Researcher: The target is an ACT domain-containing protein from Oligoflexus.

Target sequence: MLYHAEILARDEEGVMERILRVFRHRGYSTRTLRATCDQEQNLIHIEIEGDSERPLSQLSLQIEKLCEVIEVTVGSLPAVLPKFESRGLNQVMRRPVYASSSRG

Starting minibinder: PASLRGNEVVLFHPEENPSDDDILEITLAIDIILKDFPAKEVTVNFGAGKGPFVDLGDLAEELRRRIRRRLRERLRRRRQ

The predicted pose of the binder on its target:
């Protein structure tokens, strides 16, 4: 089942790591992660799209337990996810983990 | 500078279920990019396999250096 999660959290050291570990350890695979931050308000906004056979309510409950998390929204997605922005928004790179920024 | 037009960065990881060590590396990269570079958004595609490589020249090398340094420091603390 395809899902989307939107998470707003305080930008404390390691918060993204703790969030992603919940997804991994609870059996929610990730396909795309988008992150933005607001340094003035010390907030980070995370959007995750992925696939799992597990209940989405359990995902939201587990993420809400993190003390830095302010708000979580989780929902199922229609089976039309080839529209992921990551496939058509910026250049795709071959190296694992991290890549160059888009130069336009 | 070459990064003025690139306020969005795309990263790739070959697995949809990254290990805990990969998660640490990925999240350090995102943090550095959003805070130390003029990027406003980072996207990570998991399980994408091979794709075109985008070369940022000196910026990409500096980014890699910072990520590796932070990763070594974090891993050292966790093991000690």
């Amino acid at each position: 089942m395809l899902y989307h999660a939107e998470i707003l959290a305080r930008d404390e050291e390691g918060v993204m790591e703790r969030i992603l570990r919940v997804f991994r350890h609870r059996g929610y695979s990730t396909r795309t992660l988008r992150a933005t931050c607001d340094q003035e308000q010390n907030l980070i906004h995370i959007e995750i799209e992925g696939d799992s056979e597990r209940p989405l309510s359990q995902l939201s409950l587990q993420i809400e337990k993190l003390c830095e998390v302010i708000e979580v929204t989780v929902g199922s997605l229609p089976a039309v996810l080839p529209k992921f922005e990551s496939r058509g928004l910026n250049q795709v790179m071959r190296r694992p983990v991290y890549a160059s920024s888009s130069r336009g | 500078p070459a990064s003025l037009r690139g306020n969005e960065v795309v990263l790739f990881h070959p697995e949809e279920n990254p290990s805990d060590d990969d998660i640490l590396e990925i999240t350090l990269a995102i943090d550095i990019i959003l805070k130390d570079f003029p990027a406003k958004e980072v996207t990570v595609n998991f399980g994408a396999g091979k794709g075109p490589f985008v070369d940022l020249g000196d910026l990409a090398e500096e980014l890699r250096r910072r990520i590796r340094r932070r990763l070594r420091e974090r891993l050292r603390r966790r093991r000690q």

Modeller: Every structure and outcome here is a computed prediction, with nothing measured in a lab.

Researcher: How does predicted affinity change with L to W at binder position 34?

Modeller: Predicted affinity falls. L34, in the binder's first helix, rests against target A35, T36 and C37. Tryptophan keeps these contacts and reaches target M16 and I44, but the binder shifts. Despite gains elsewhere, binder K35 loses its salt bridge to target D11, and binder T27 leaves target L20. The large ring may fit only by displacing its neighbours. The starting design remains the parent sequence, on which the next variant is built.

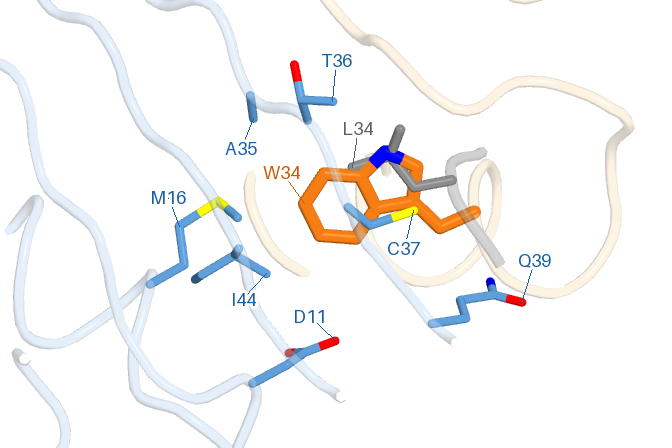
L to W at binder position 34, with the old side chain gray, the new one orange, and target D11, M16, A35, T36, C37, Q39 and I44 blue. In every panel, a dashed line is a polar contact in that particular model; the text goes by what most predictions agree on, which may be fewer bonds.

Researcher: Is D to E at binder position 21 favourable or unfavourable for binding?

Modeller: Neither; it is predicted to be neutral. The binder moves, but neither acid makes a lasting target contact from this spot in the first helix, which may be why the extra length matters little. The swap is not kept.

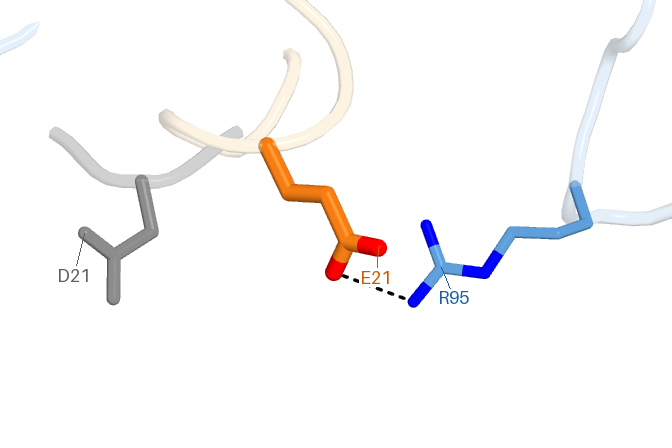
D to E at binder position 21, with target R95.

Researcher: Suppose I claim that H to F at position 13, I to M at 26 and A to G at 60 together make a better binder. Do you agree?

Modeller: I disagree; predicted binding is about equal. These positions lie in the binder's first strand, first helix and second helix, respectively, and none consistently touches the target before or after. The pose changes and binder F46 meets target T32, without evident benefit. The parent sequence stays.

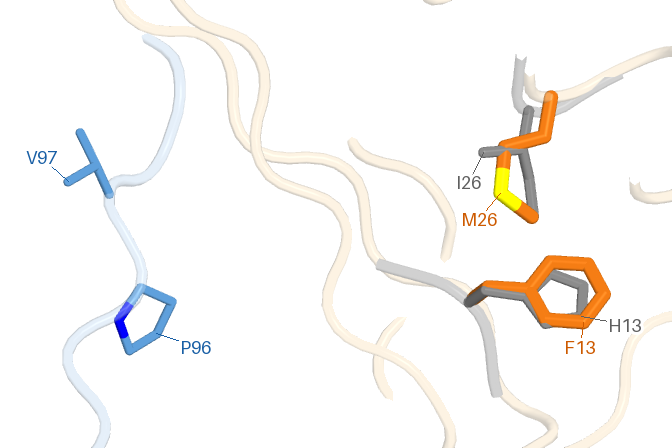
H to F at binder position 13 and I to M at 26, with target P96 and V97.

Researcher: Would I to L at binder position 33 tighten or loosen the grip on the target?

Modeller: Tighten it, according to the prediction. Neither side chain has a stable target contact from this first-helix position. The binder repositions, and its L34 loses a backbone hydrogen bond to target Q39, so the contacts do not explain the gain. Leucine generally suits helices better than isoleucine and may help this one settle. The swap joins the parent sequence.

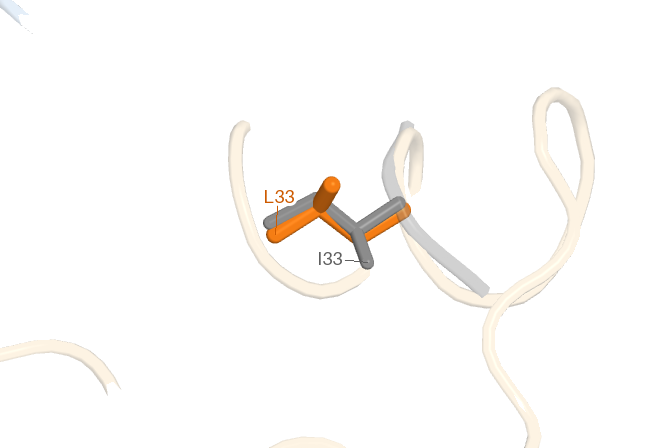
I to L at binder position 33, with no target residue near enough to draw.

Researcher: True or false: a variant with V to P at binder position 9, V to S at 54 and D to P at 58 would outperform the parent sequence.

Modeller: True, it is predicted to bind better. Binder loop residues V9 and V54 only graze target V92 and Y98, respectively, and their replacements hold no regular contact. Neither does position 58 in the binder's second helix, before or after. In the shifted pose, binder E16 gains packing against target T30 and R31 and a salt bridge to R31, while binder E41 loses its bridge to target R34. The benefit may be indirect, and no single swap can take the credit. All three are carried forward.

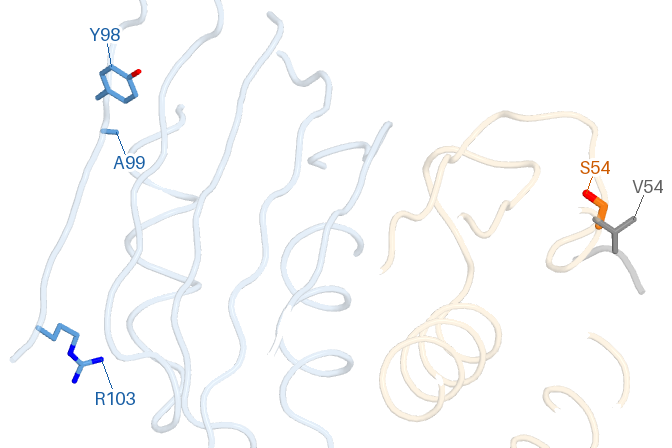
V to S at binder position 54, with target Y98, A99 and R103.

Researcher: What happens to predicted affinity with E to S at binder position 41?

Modeller: Predicted affinity holds steady. The loop glutamate lies against target R34 and T36, whereas the shorter serine only brushes them and A35. Binder T43 also leaves target R34, but binder E8 forms a salt bridge with it, perhaps compensating. The parent sequence keeps E41.

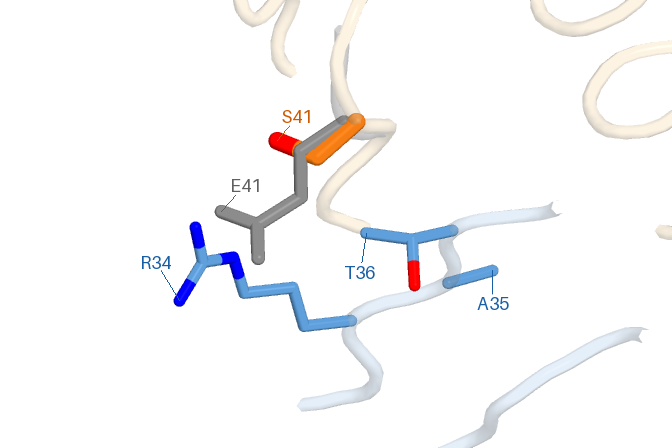
E to S at binder position 41, with target R34, A35 and T36.

Researcher: Is combining P to K at binder position 18, I to M at 23 and L to Q at 34 favourable or unfavourable?

Modeller: Strongly unfavourable for predicted binding. The backbone hydrogen bond from binder loop position 18 to target R24 disappears. In the first helix, binder I23 nestles among target E17, L20, R21 and R24, while methionine retains only L20. Binder Q34 still touches target C37 and hydrogen-bonds to the A35 backbone, but gives up leucine's packing on A35 and T36. Binder E16 also loses its backbone bonds to target T30. New polar contacts apparently cannot cover these losses, though the swaps' effects cannot be separated. None is kept.

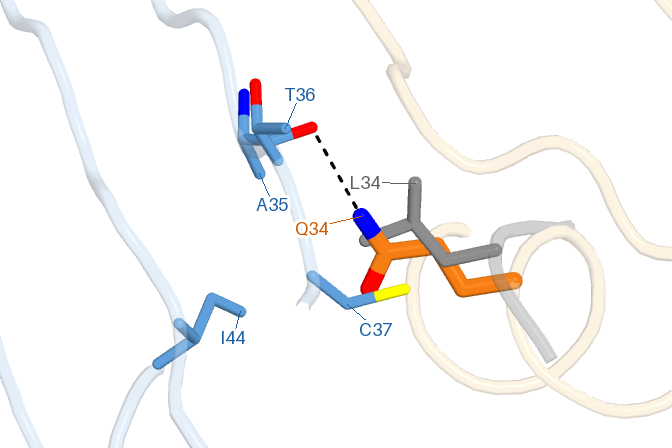
L to Q at binder position 34, with target A35, T36, C37 and I44.

Researcher: My claim is that L to M at binder position 34 improves on the parent sequence. Agree or disagree?

Modeller: Disagree; it is predicted to bind worse. Methionine preserves the packing on target A35, T36 and C37, reaches I44 and adds a backbone hydrogen bond to Q39, while binder E41 comes away from target R34. The contacts offer no clear cause. Since tryptophan also reaches further and fares worse, leucine's compact, branched shape may matter more than reach. Leucine stays.

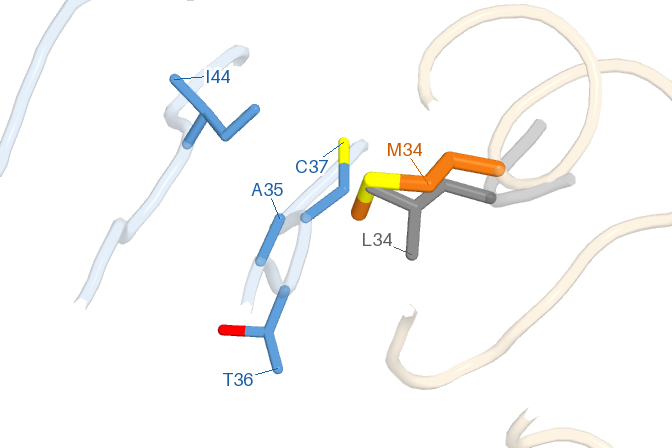
L to M at binder position 34, with target A35, T36, C37 and I44.

Researcher: Would D to E at binder position 20, K to R at 35 and E to D at 41 tighten or loosen the grip?

Modeller: Loosen the predicted grip greatly, although every charge is preserved. Binder D20, in the first helix, forms salt bridges with target R21 and R24 and a hydrogen bond with H25. The longer glutamate keeps R24 and H25 but loses R21. Binder R35 still pairs with target D11, and binder D41 still meets target R34 and T36, although binder T43 leaves R34. Position 20 is thus a plausible culprit, but it is not changed alone. The parent sequence stands.

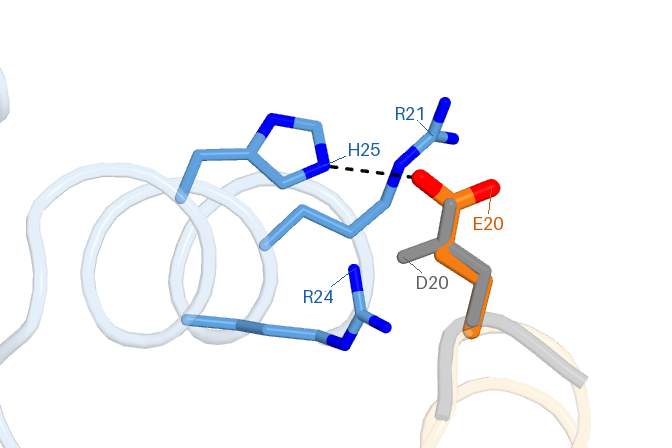
D to E at binder position 20, with the old binder laid onto the new pose beside target R21, R24 and H25.

Researcher: True or false: I to H at binder position 30 would beat the parent sequence.

Modeller: False, it is expected to bind far worse. Binder I30, in the first helix, makes a hydrophobic contact with target M16. The variant cannot be placed reliably, so its contacts are unknown. A polar ring probably suits this greasy patch poorly. Isoleucine is retained.

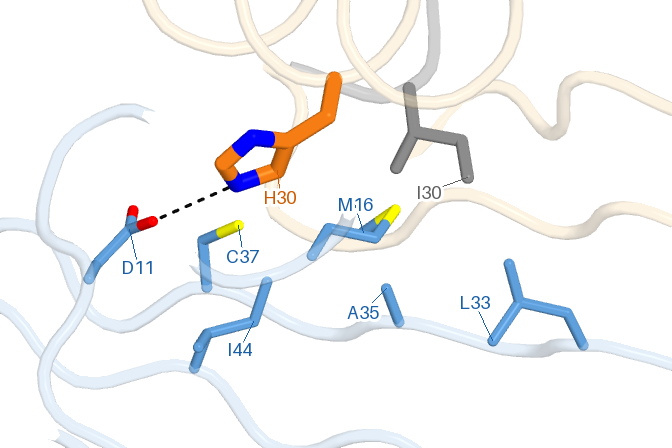
I to H at binder position 30, with target D11, M16, L33, A35, C37 and I44.

Researcher: Describe the change in predicted affinity from E to M at binder position 16, E to S at 41 and P to D at 58.

Modeller: Predicted affinity stays about level. In the binder's loop, M16 loses glutamate's salt bridge to target R31 but keeps the backbone bonds to T30 and lies against S29, T30 and R31. Backbone pairing and packing may count for more than charge here. Binder S41 again only skims the target, and position 58 remains without a settled contact, hinting that its proline is dispensable. The variant is not adopted.

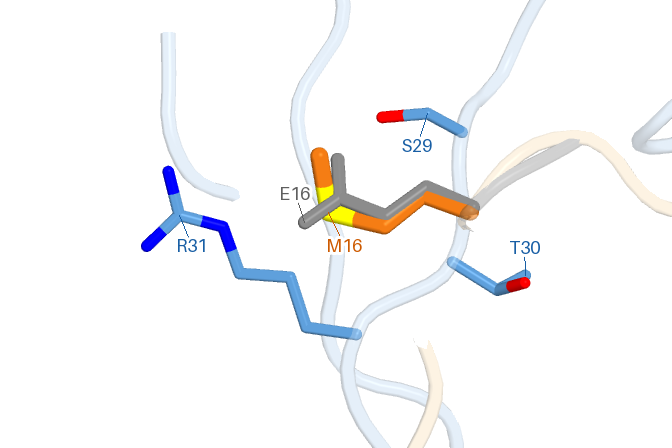
E to M at binder position 16, with target S29, T30 and R31.

Researcher: Are D to E at binder position 20, L to Y at 34 and K to R at 40 together favourable or unfavourable?

Modeller: Unfavourable, with a large drop in predicted binding. Binder E20 merely rests on target R24, without aspartate's salt bridges or its bond to H25. Binder Y34 touches and hydrogen-bonds to target C37 but loses the packing on A35 and T36. Binder loop position 40 makes only glancing contact either way, and the bridge from binder K35 to target D11 breaks. Disturbing both ends of the first helix may explain the drop. The swaps are discarded.

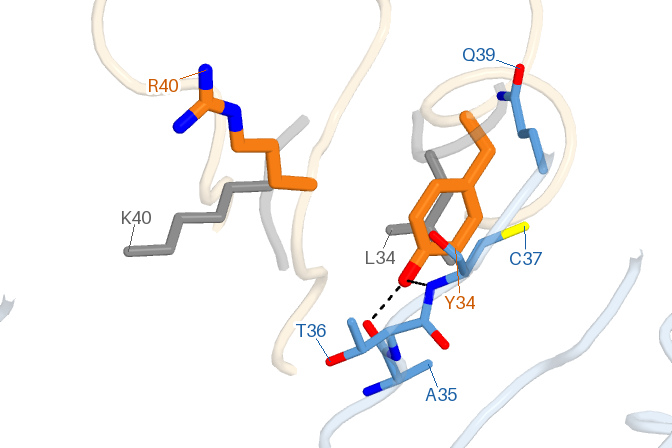
L to Y at binder position 34 and K to R at 40, with target A35, T36, C37 and Q39.

Researcher: Agree or disagree: K to N at position 35 makes a better binder than the parent sequence.

Modeller: Disagree; its modelled binding is worse. The first-helix lysine forms a salt bridge with target D11, whereas the shorter, neutral asparagine hydrogen-bonds to target Q39. Binder E41 gains a bridge to target R34, but this seems not to replace the charge pair at D11. Lysine stays.

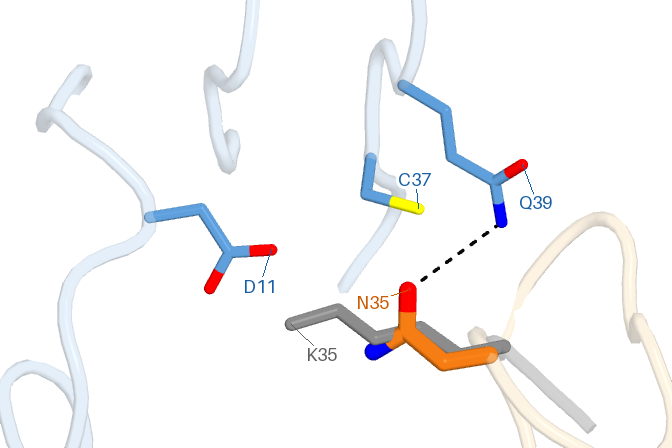
K to N at binder position 35, with target D11, C37 and Q39.

Researcher: Would R to K at binder position 74 tighten or loosen the grip?

Modeller: Loosen it, as computed. Binder R74 reaches from the second helix to form a salt bridge with target E17, while lysine only grazes target E13. Binder E16 also loses some contact with target T30 and R31. Arginine's longer reach and broad charged tip probably supply what charge alone cannot. The parent sequence keeps R74.

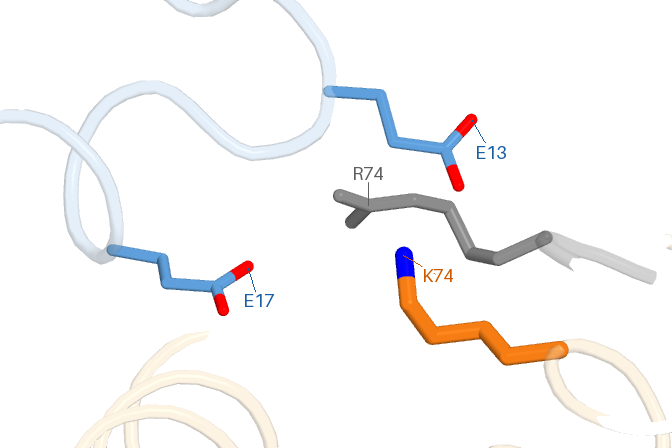
R to K at binder position 74, with target E13 and E17.

Researcher: True or false: E to T at binder position 16, L to Y at 34 and F to D at 46 would outperform the parent sequence.

Modeller: False; predicted binding is much poorer. No trustworthy arrangement emerges, so only the old contacts can be described. Binder E16 engages target T30 and R31, and binder L34 covers target A35 to C37. Binder F46, in the second strand, lies across target T30, R31 and T32 and pairs with the R31 backbone. A small, charged aspartate is unlikely to reproduce that ring's packing, but any of the swaps could contribute. None is carried forward.

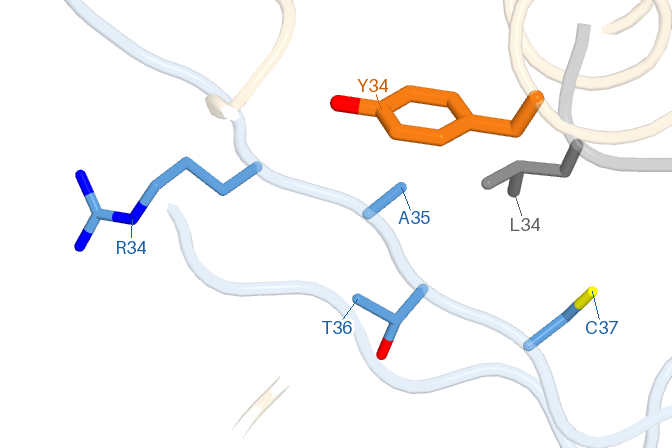
L to Y at binder position 34, with the variant laid onto the earlier design's pose beside target R34, A35, T36 and C37.

Researcher: How does predicted affinity respond to P to V at binder position 9, D to E at 31 and S to V at 54?

Modeller: Predicted affinity falls. Binder D31, in the first helix, sits near the like-charged target D11, while glutamate leans on target M16, which looks helpful in itself. The restored valines both brush target A99, and binder V54 also brushes target Y98. However, the binder shifts, its E16 losing packing on target T30 and R31 and its F46 leaving target T32. The reversions may undo the earlier gain, though the swap at 31 could also be responsible. The parent sequence is unchanged.

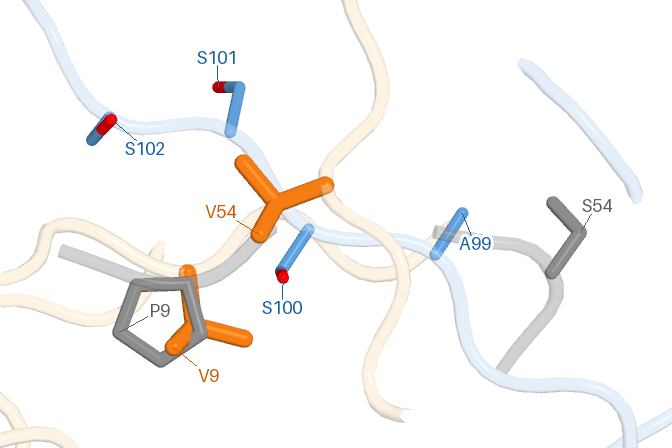
S to V at binder position 54 and P to V at 9, with the old binder laid onto the new pose beside target A99, S100, S101 and S102.

Researcher: Which design is best overall?

Modeller: The one carrying V to P at position 9, I to L at 33, V to S at 54 and D to P at 58. It is predicted to bind far better than the start, with a confidently modelled interface.

Final sequence: PASLRGNEPVLFHPEENPSDDDILEITLAIDILLKDFPAKEVTVNFGAGKGPFSDLGPLAEELRRRIRRRLRERLRRRRQ

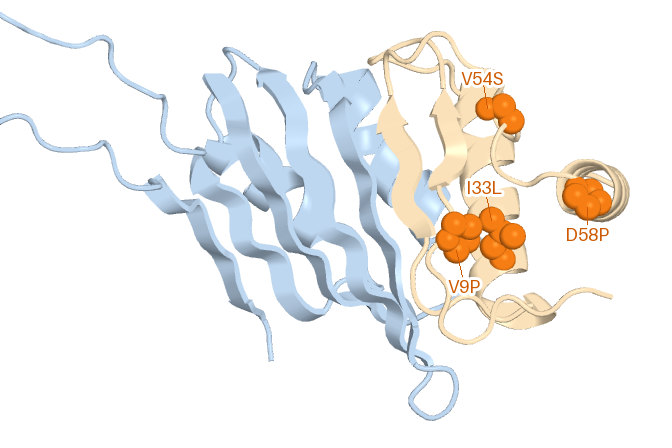
The whole final complex, with the target pale blue, the binder pale orange and side chains that differ from the start as orange spheres.

Researcher: What does this target want from a binder?

Modeller: The predictions favour a helix with a largely hydrophobic face. Binder I23, L24, T27 and I30 cover the target helix around M16, E17 and L20, and binder L34 fits against target A35 to C37. Alongside, binder V42, V44 and F46 pair backbone to backbone with target A35, L33 and R31, and binder position 16 extends that pairing to target T30.

Around this core, they favour charges with suitable reach: binder D20 for target R21, R24 and H25, binder K35 for target D11, and binder R74 for target E17. Binder positions 21 and 41 look more forgiving, and methionine appears tolerated at 16. Binder L33 and the combination of P9, S54 and P58 are favoured too, apparently through indirect effects.

They argue against putting histidine at binder position 30, tryptophan or methionine at 34, asparagine at 35 or lysine at 74. Glutamate at 20, glutamine or tyrosine at 34 and aspartate at 46 are also suspect, though seen only alongside other swaps. At the main contacts, the predictions favour keeping a side chain's length and shape as well as its charge or hydrophobicity.